The target is a phosphodiester glycosidase domain-containing protein from Thermogemmatispora, possibly a single domain of it.

Target sequence: MTACQEPINISITGSGTPSPTVITSTDGTSRPLDRWLMLATGVELRYEHWKGPSGNEDTIMITRFDPRRIALRVLYSPSTPHFISDWLKQEKGALAVINGGYFNDQGEATGLVVSDGQVYGSSYSGFGGMLYVDSQGAIHLRSLSQYPYSPGEQLQQATQSSPMLVLPGGKRTQFDADASSNRRTVVAFDKEGRLLFIISPDAAFSLDEFDDLLLASDLNIDVALNLDGGSSTGMYLNAGGQRFGVDSLTPVPIAIVLQPR

Starting nanobody, numbered sequentially along the chain: QVQLVESGGGLVQAGGSLRLSCAASGITVRKNFMAWYRQDPGKQRALVARIFTAGEKVYDDSVKGRFTISRDNAKNTVHLQMNSLKPEDTAVYYCNALDPDTGAEYWGQGTQVTVSS

This is the structural model for those sequences.
Amino acid sequence: MTACQEPINISITGSGTPSPTVITSTDGTSRPLDRWLMLATGVELRYEHWKGPSGNEDTIMITRFDPRRIALRVLYSPSTPHFISDWLKQEKGALAVINGGYFNDQGEATGLVVSDGQVYGSSYSGFGGMLYVDSQGAIHLRSLSQYPYSPGEQLQQATQSSPMLVLPGGKRTQFDADASSNRRTVVAFDKEGRLLFIISPDAAFSLDEFDDLLLASDLNIDVALNLDGGSSTGMYLNAGGQRFGVDSLTPVPIAIVLQPR
Amino acid sequence: QVQLVESGGGLVQAGGSLRLSCAASGITVRKNFMAWYRQDPGKQRALVARIFTAGEKVYDDSVKGRFTISRDNAKNTVHLQMNSLKPEDTAVYYCNALDPDTGAEYWGQGTQVTVSS
Repeated sequence: MTACQEPINISITGSGTPSPTVITSTDGTSRPLDRWLMLATGVELRYEHWKGPSGNEDTIMITRFDPRRIALRVLYSPSTPHFISDWLKQEKGALAVINGGYFNDQGEATGLVVSDGQVYGSSYSGFGGMLYVDSQGAIHLRSLSQYPYSPGEQLQQATQSSPMLVLPGGKRTQFDADASSNRRTVVAFDKEGRLLFIISPDAAFSLDEFDDLLLASDLNIDVALNLDGGSSTGMYLNAGGQRFGVDSLTPVPIAIVLQPR
Repeated sequence: QVQLVESGGGLVQAGGSLRLSCAASGITVRKNFMAWYRQDPGKQRALVARIFTAGEKVYDDSVKGRFTISRDNAKNTVHLQMNSLKPEDTAVYYCNALDPDTGAEYWGQGTQVTVSS
């Protein structure tokens, strides 16, 4: 039984004009579309063409990680924000960088941030979810409406954002989506417990469309959180001696960095 | 030029209701985090309610179940329905907008709500 508001057509293609069968990395190396490339043990990259119900389309960049092989940090620099490319350059040994949650024009997070154990901002108990690292170093993603943050929690890292797109078990959430398209950044876990970073860099989809496409995909999403989007969306992967990515269009004060364990 | 104009404040007896309105121009309420804050005499502004772009709503614990934030995208307005009012709800109420893409924040001039016992 399908209870969606309307049928969703998803088209994932590896070719088309000008949709090539390969994607060129920032160093000039080409990679095939629509398959996982293992760049290092537990570090995978995939590009896909996604097409929405009105024919709007984008090339989605997806990175997938074994969370046991990586450490996650949330970086916070409200007075000196950086483009995602610059965050990558500054963080020695970084495998990947993406943008984090929302912020105001003073660079201050509009929710909770924990960076290396230091707490900034405050949580809103009905607002979205958070990606976090617990006191044991394990990486998690949880709904803050279901499981609020407690100030007594000992978190190593955290960034709050909104909305939760998928709740545990692959269950689509209901939210009041703006119909306008934008650049999108999503963090997720699949049902095998792997961490995913997912961006839609060309502003093709409304958030509601993007959520439907995520669930219709073969990514096997268990839980997913929307991060800041639009001009903030950016991701770089630096692995296997190669660099892939799409930069943010503006400096961001909140970034998520993965480093090897 | 962004402008937020509050209306609907006034004097009401305890147990009564008021509906505050915030008319926005220069921004689209649908694309902003919209909020109501209030300021008690001698205190800083405090969040009362916020509606996020995805429709999630949050409330201060003191108003949960009594106040409801909503938006009307066609009229570009945000509302605060205030029921079961108490004397401690007496404050100046401010409309707030936060653009999640740029971080820009805007405030209205405020509207007085006075609840008599």

Every structure and outcome described here is a computational prediction, not a measurement.

## Position 54

What happens when the binder's CDR2 takes the swap A54K? The result is a predicted loss. In the starting design, our first reference, A54 rests against the target's P163 and F175, and its backbone hydrogen-bonds to that of D176. The mutant cannot be placed reliably on the target, perhaps because a charged lysine is poorly suited to that nonpolar patch. The swap is dropped.

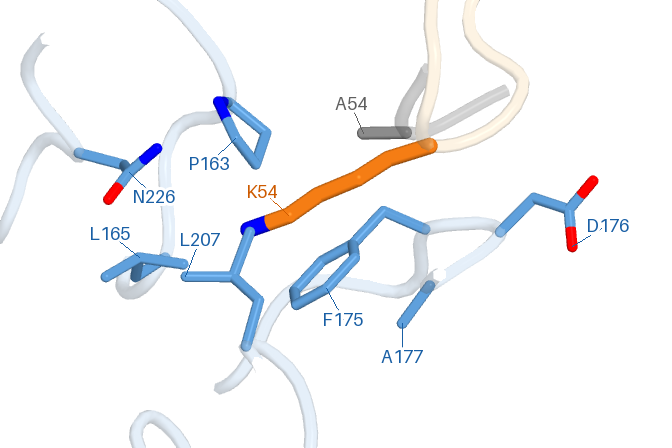
A54K overlaid on the reference pose near target P163, F175 and D176, with the old side chain gray, the new one orange and target residues blue. The close-ups each come from a single predicted structure, whose polar contacts are dashed; the discussion ignores those that don't recur across predictions.

## Positions 58 and 103

How does the binder fare with V58W in CDR2 and G103I in CDR3? It underperforms in silico. In the reference, V58 lies against the target's Y124 and F127, while G103 makes a backbone hydrogen bond with target D105. Either larger side chain might disturb these contacts, but with no dependable model of the mutant complex, the cause stays open.

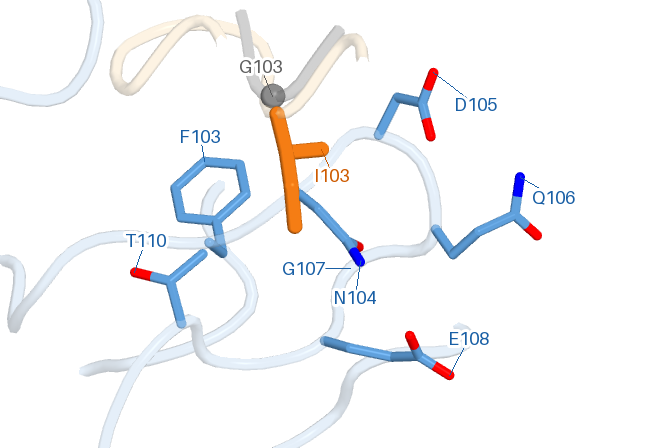
G103I overlaid on the reference pose beside target F103, N104 and D105.

## Positions 56 and 103

Do E56K in CDR2 and G103R in CDR3 help? The pair is expected to reduce affinity, and the starting design stays. The binder's E56 hydrogen-bonds to target S162 and the backbone of G128, and touches P163. Lysine cannot accept hydrogen bonds as glutamate does, which may explain the loss. The mutant's placement is uncertain, however, and the arginine could also contribute.

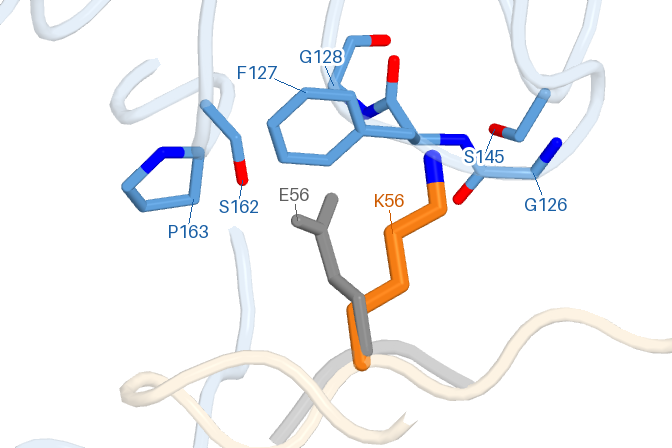
E56K overlaid on the reference pose near target G128, S162 and P163.

## Positions 55 and 100

What comes of combining G55P in CDR2 with P100L in CDR3? This mutant is less likely to bind, by the model, and is set aside. The binder's G55 only grazes target D176, and P100 leans on Y102. No trustworthy pose emerges to show new contacts. Trading flexible glycine for rigid proline could distort CDR2, though the two swaps are not separated here.

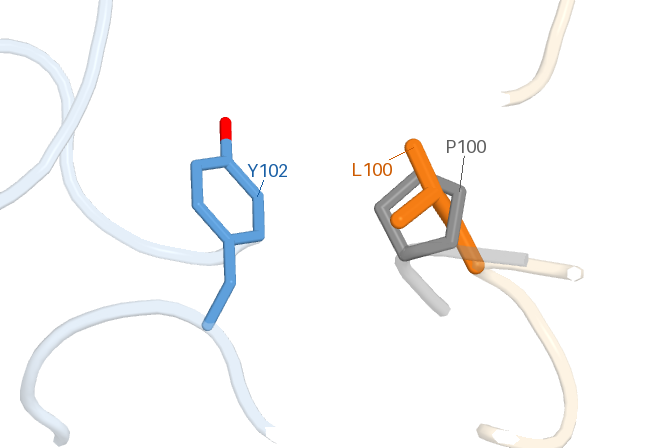
P100L overlaid on the reference pose next to target Y102.

## Positions 30 and 100

And if P100L is paired with R30Q in CDR1? The modelled interface improves, and this mutant becomes the reference. Like the arginine, Q30 hydrogen-bonds to the backbone of target A177 and touches D178, while L100 keeps proline's contact with Y102. The binder's K31 now reaches D178 and its F33 reaches T110, although contacts with P163, F127 and T110 are lost elsewhere.

These small shifts do not clearly explain the gain. Since leucine is acceptable at 100, G55P looks the likelier cause of the previous loss.

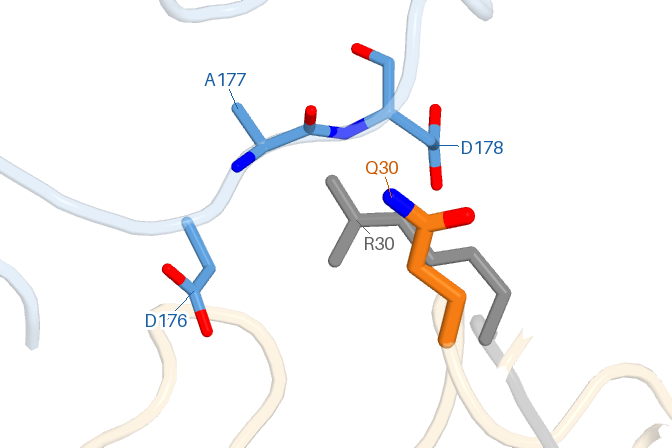
R30Q beside target D176, A177 and D178.

## Positions 52 and 53

What do the neighboring CDR2 swaps F52Y and T53L do? They bring a large predicted loss. In the reference, the binder's F52 nestles against target Y124 and F127, while T53 just brushes D176. An added hydroxyl may be unwelcome among those aromatic rings, but the model settles on no clear pose, and the leucine cannot be ruled out.

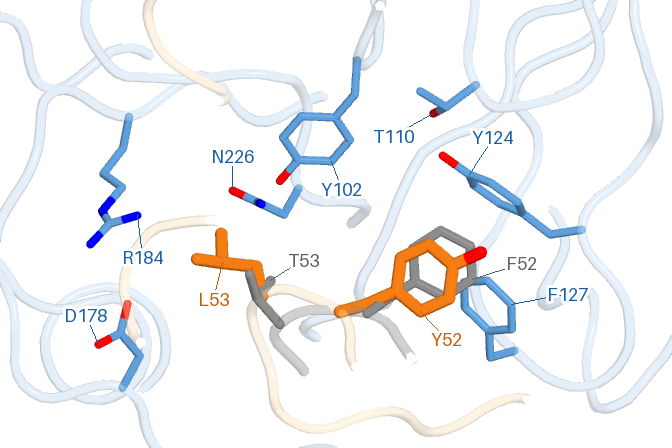
F52Y and T53L with target Y102, Y124, F127 and N226.

## Positions 31 and 56

What is the effect of K31E in CDR1 together with E56D in CDR2? The modelled interface deteriorates sharply, leaving no credible pose. The binder's K31 lies against target D178, where a glutamate would bring two negative charges together. Aspartate keeps the charge of E56 but may be too short to reach target S162 and the G128 backbone. Either could account for the result, and neither is kept.

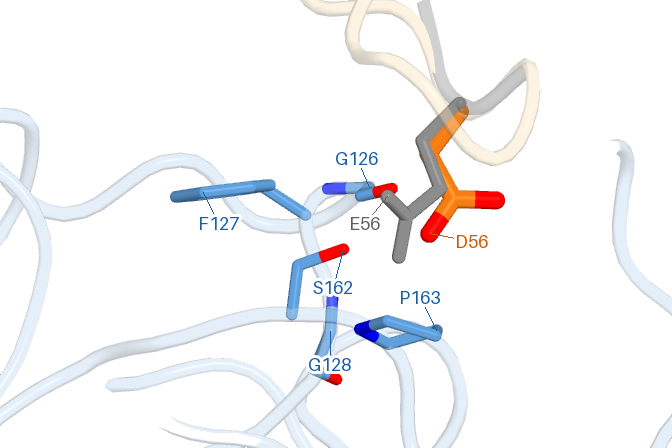
E56D overlaid on the reference pose near target F127, G128 and S162.

## Positions 30 and 55

How do Q30H in CDR1 and G55K in CDR2 compare with the reference? They underperform badly in silico. Histidine may not reproduce the hydrogen bond from the binder's Q30 to the backbone of target A177. G55 has almost no contact to lose, but its loop may need glycine's flexibility, which would also fit the G55P result. Both ideas are inferences, as the mutant has no reliable pose.

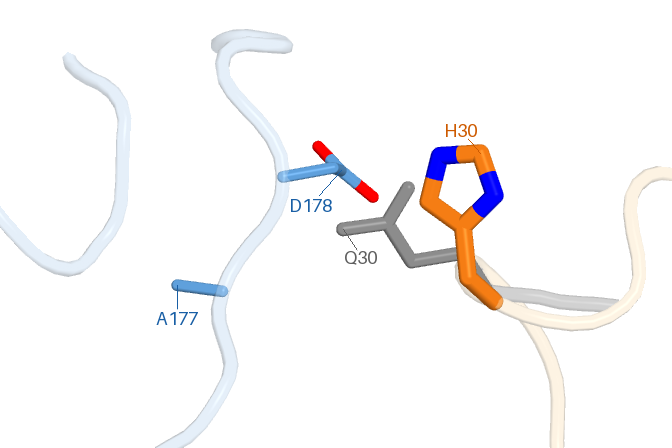
Q30H overlaid on the reference pose beside target A177 and D178.

## Positions 54 and 103

What follows from placing valine in both CDR2 and CDR3, with A54V and G103V? Affinity is expected to fall steeply. The binder's A54 and G103 both make backbone hydrogen bonds, to target D176 and D105 respectively. Valine branches close to the backbone and might hinder either bond, though the predicted complex is too uncertain to confirm this. The reference is unchanged.

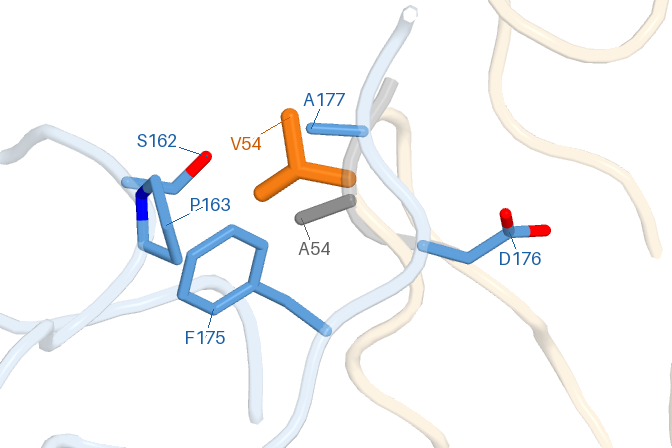
A54V among target S162, P163, F175 and D176.

## Position 53

What does T53Y in CDR2 do on its own? It gives a large predicted gain and is carried forward. Where threonine hardly reached target D176, tyrosine lies against A177 and L207 and hydrogen-bonds to N226. The binder's Q30 also adds a hydrogen bond to D176 and contact with A177, and A54 touches F175.

With only one swap, the credit is clear. Tyrosine probably suits this site because its ring covers nonpolar surface while its hydroxyl finds a polar partner.

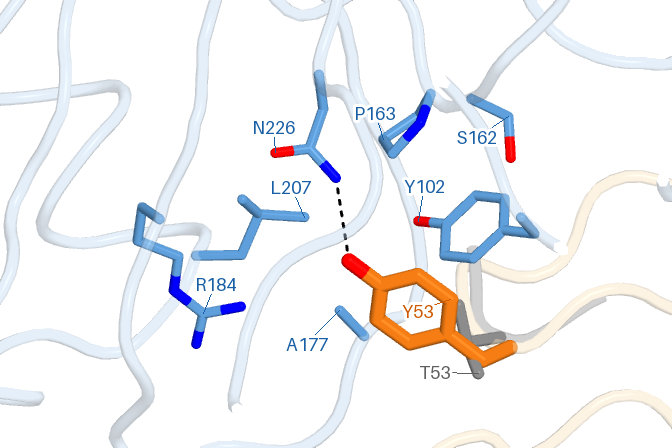
T53Y with target A177, L207 and N226.

## Positions 101 and 103

How does CDR3 respond to D101K and G103K? The mutant outperforms the reference in silico and replaces it. The binder's K103 keeps glycine's backbone bond to target D105, lies along F103, N104 and D105, and forms a salt bridge with D228. K101, like the aspartate before it, only skims S231. The binder's F33 loses a contact with F127.

The contacts point to K103, but removing an acid that sat near D228 in the starting design may also help. The earlier loss with G103R came alongside E56K, so it does not show that positive charge is unwelcome here.

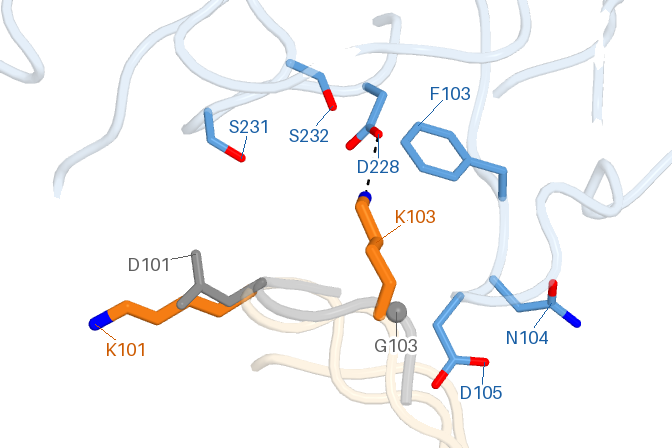
G103K and D101K near target F103, D105, D228 and S231.

## Positions 30, 52 and 103

What about Q30H, F52I and K103L, one swap in each CDR? By the model, this mutant is far less likely to bind, and it finds no convincing pose. Leucine cannot form the binder's salt bridge to target D228, isoleucine removes the ring that meets F127, and histidine puts the hydrogen bonds to D176 and A177 at risk. Their separate costs are unknown, and all three are dropped.

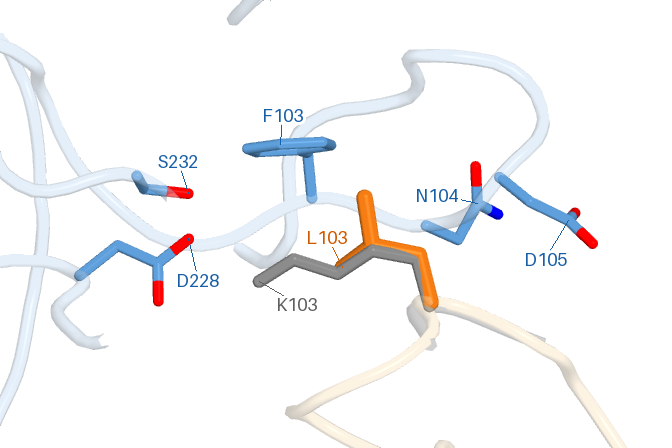
K103L overlaid on the reference pose near target F103, D105 and D228.

## Positions 53, 54 and 104

Where do Y53P and A54W in CDR2, plus A104Q in CDR3, lead? Together they are expected to enhance affinity, and they enter the reference. Proline gives up tyrosine's contacts with target Y102, A177, L207 and N226. W54, however, spreads across Y102, S162, P163, F175 and L207, hydrogen-bonds to S162 and keeps the backbone bond to D176. Q104, like alanine, scarcely meets target D105.

Elsewhere, the binder's Y59 and K64 reach target S125, and its E105 gains a backbone hydrogen bond with D105. Q30 loses its bond to D176, and both Q30 and K31 ease away from D178. Tryptophan seems to take over much of the surface tyrosine covered, though no swap is isolated. Its fit suggests that size alone did not cause the losses with lysine and valine at 54.

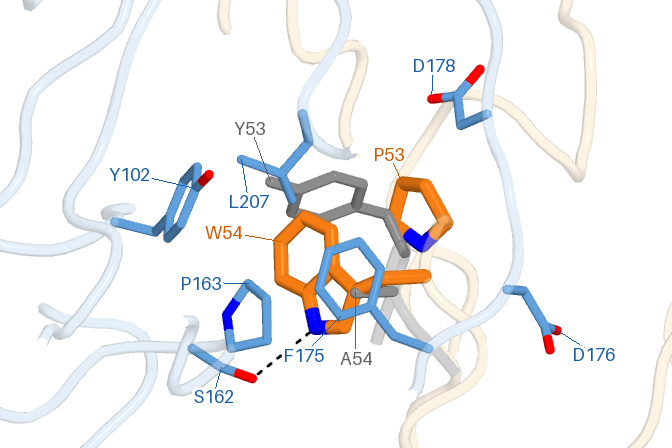
A54W and Y53P with target Y102, S162, P163, F175 and L207.

## Positions 31 and 54

How does the design take K31G in CDR1 with W54F in CDR2? The modelled interface deteriorates markedly, so the reference stays. F54 still touches target S162, P163, F175 and L207, keeps the D176 backbone bond and adds A177. It loses the Y102 contact and, lacking tryptophan's ring NH, the hydrogen bond to S162. The binder also lets go of S125, and V58 leaves F127, despite new contacts from Q30 and F33.

Position 31 makes little contact either way, so the smaller ring is the likelier cause, although glycine could loosen CDR1.

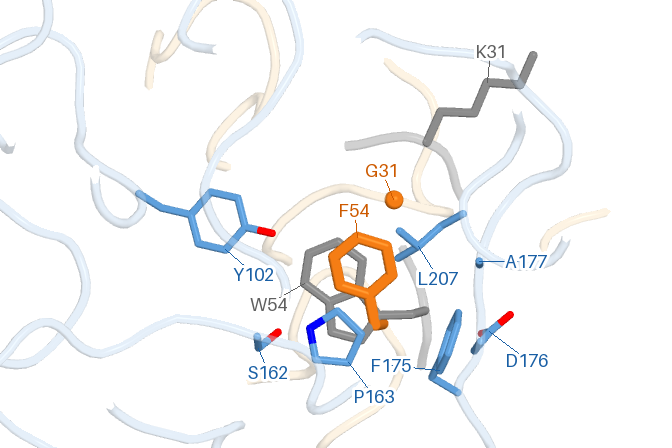
W54F and K31G, with target Y102, S162, P163 and F175 among the residues drawn.

## What the predictions favor

The best design carries R30Q, T53P, A54W, P100L, D101K, G103K and A104Q. It far outperforms the start in silico, and its interface is predicted with confidence.

Final sequence: QVQLVESGGGLVQAGGSLRLSCAASGITVQKNFMAWYRQDPGKQRALVARIFPWGEKVYDDSVKGRFTISRDNAKNTVHLQMNSLKPEDTAVYYCNALDLKTKQEYWGQGTQVTVSS

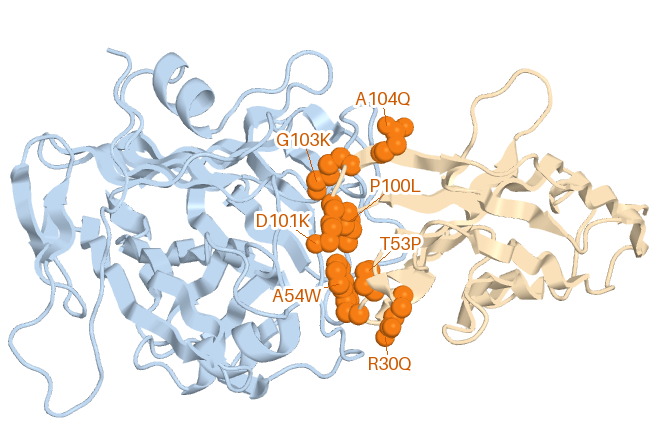
The whole final complex, with the target pale blue, the binder pale orange and side chains that differ from the start as orange spheres.

The predictions favor a large aromatic side chain from CDR2 on the target surface around L207, ideally one that also makes a hydrogen bond. Tyrosine at binder position 53 does this, as does tryptophan at 54 beside P53. In CDR3, they favor lysine at 103, pairing with target D228, in a design that also has lysine at 101.

Around these, the favored designs keep nonpolar binder residues against the target's rings: F33 and L100 on Y102, and L47, F52 and V58 on Y124 and F127. The binder's E56 supplies hydrogen bonds to S162 and G128, and its R71 pairs with D176.

The clearest swap to avoid is lysine at 54. Combined swaps also argue, less firmly, against replacing F52 or G55, shortening W54, shortening E56 or reversing its charge, and placing histidine at 30, an acid at 31 or a branched nonpolar side chain at 103.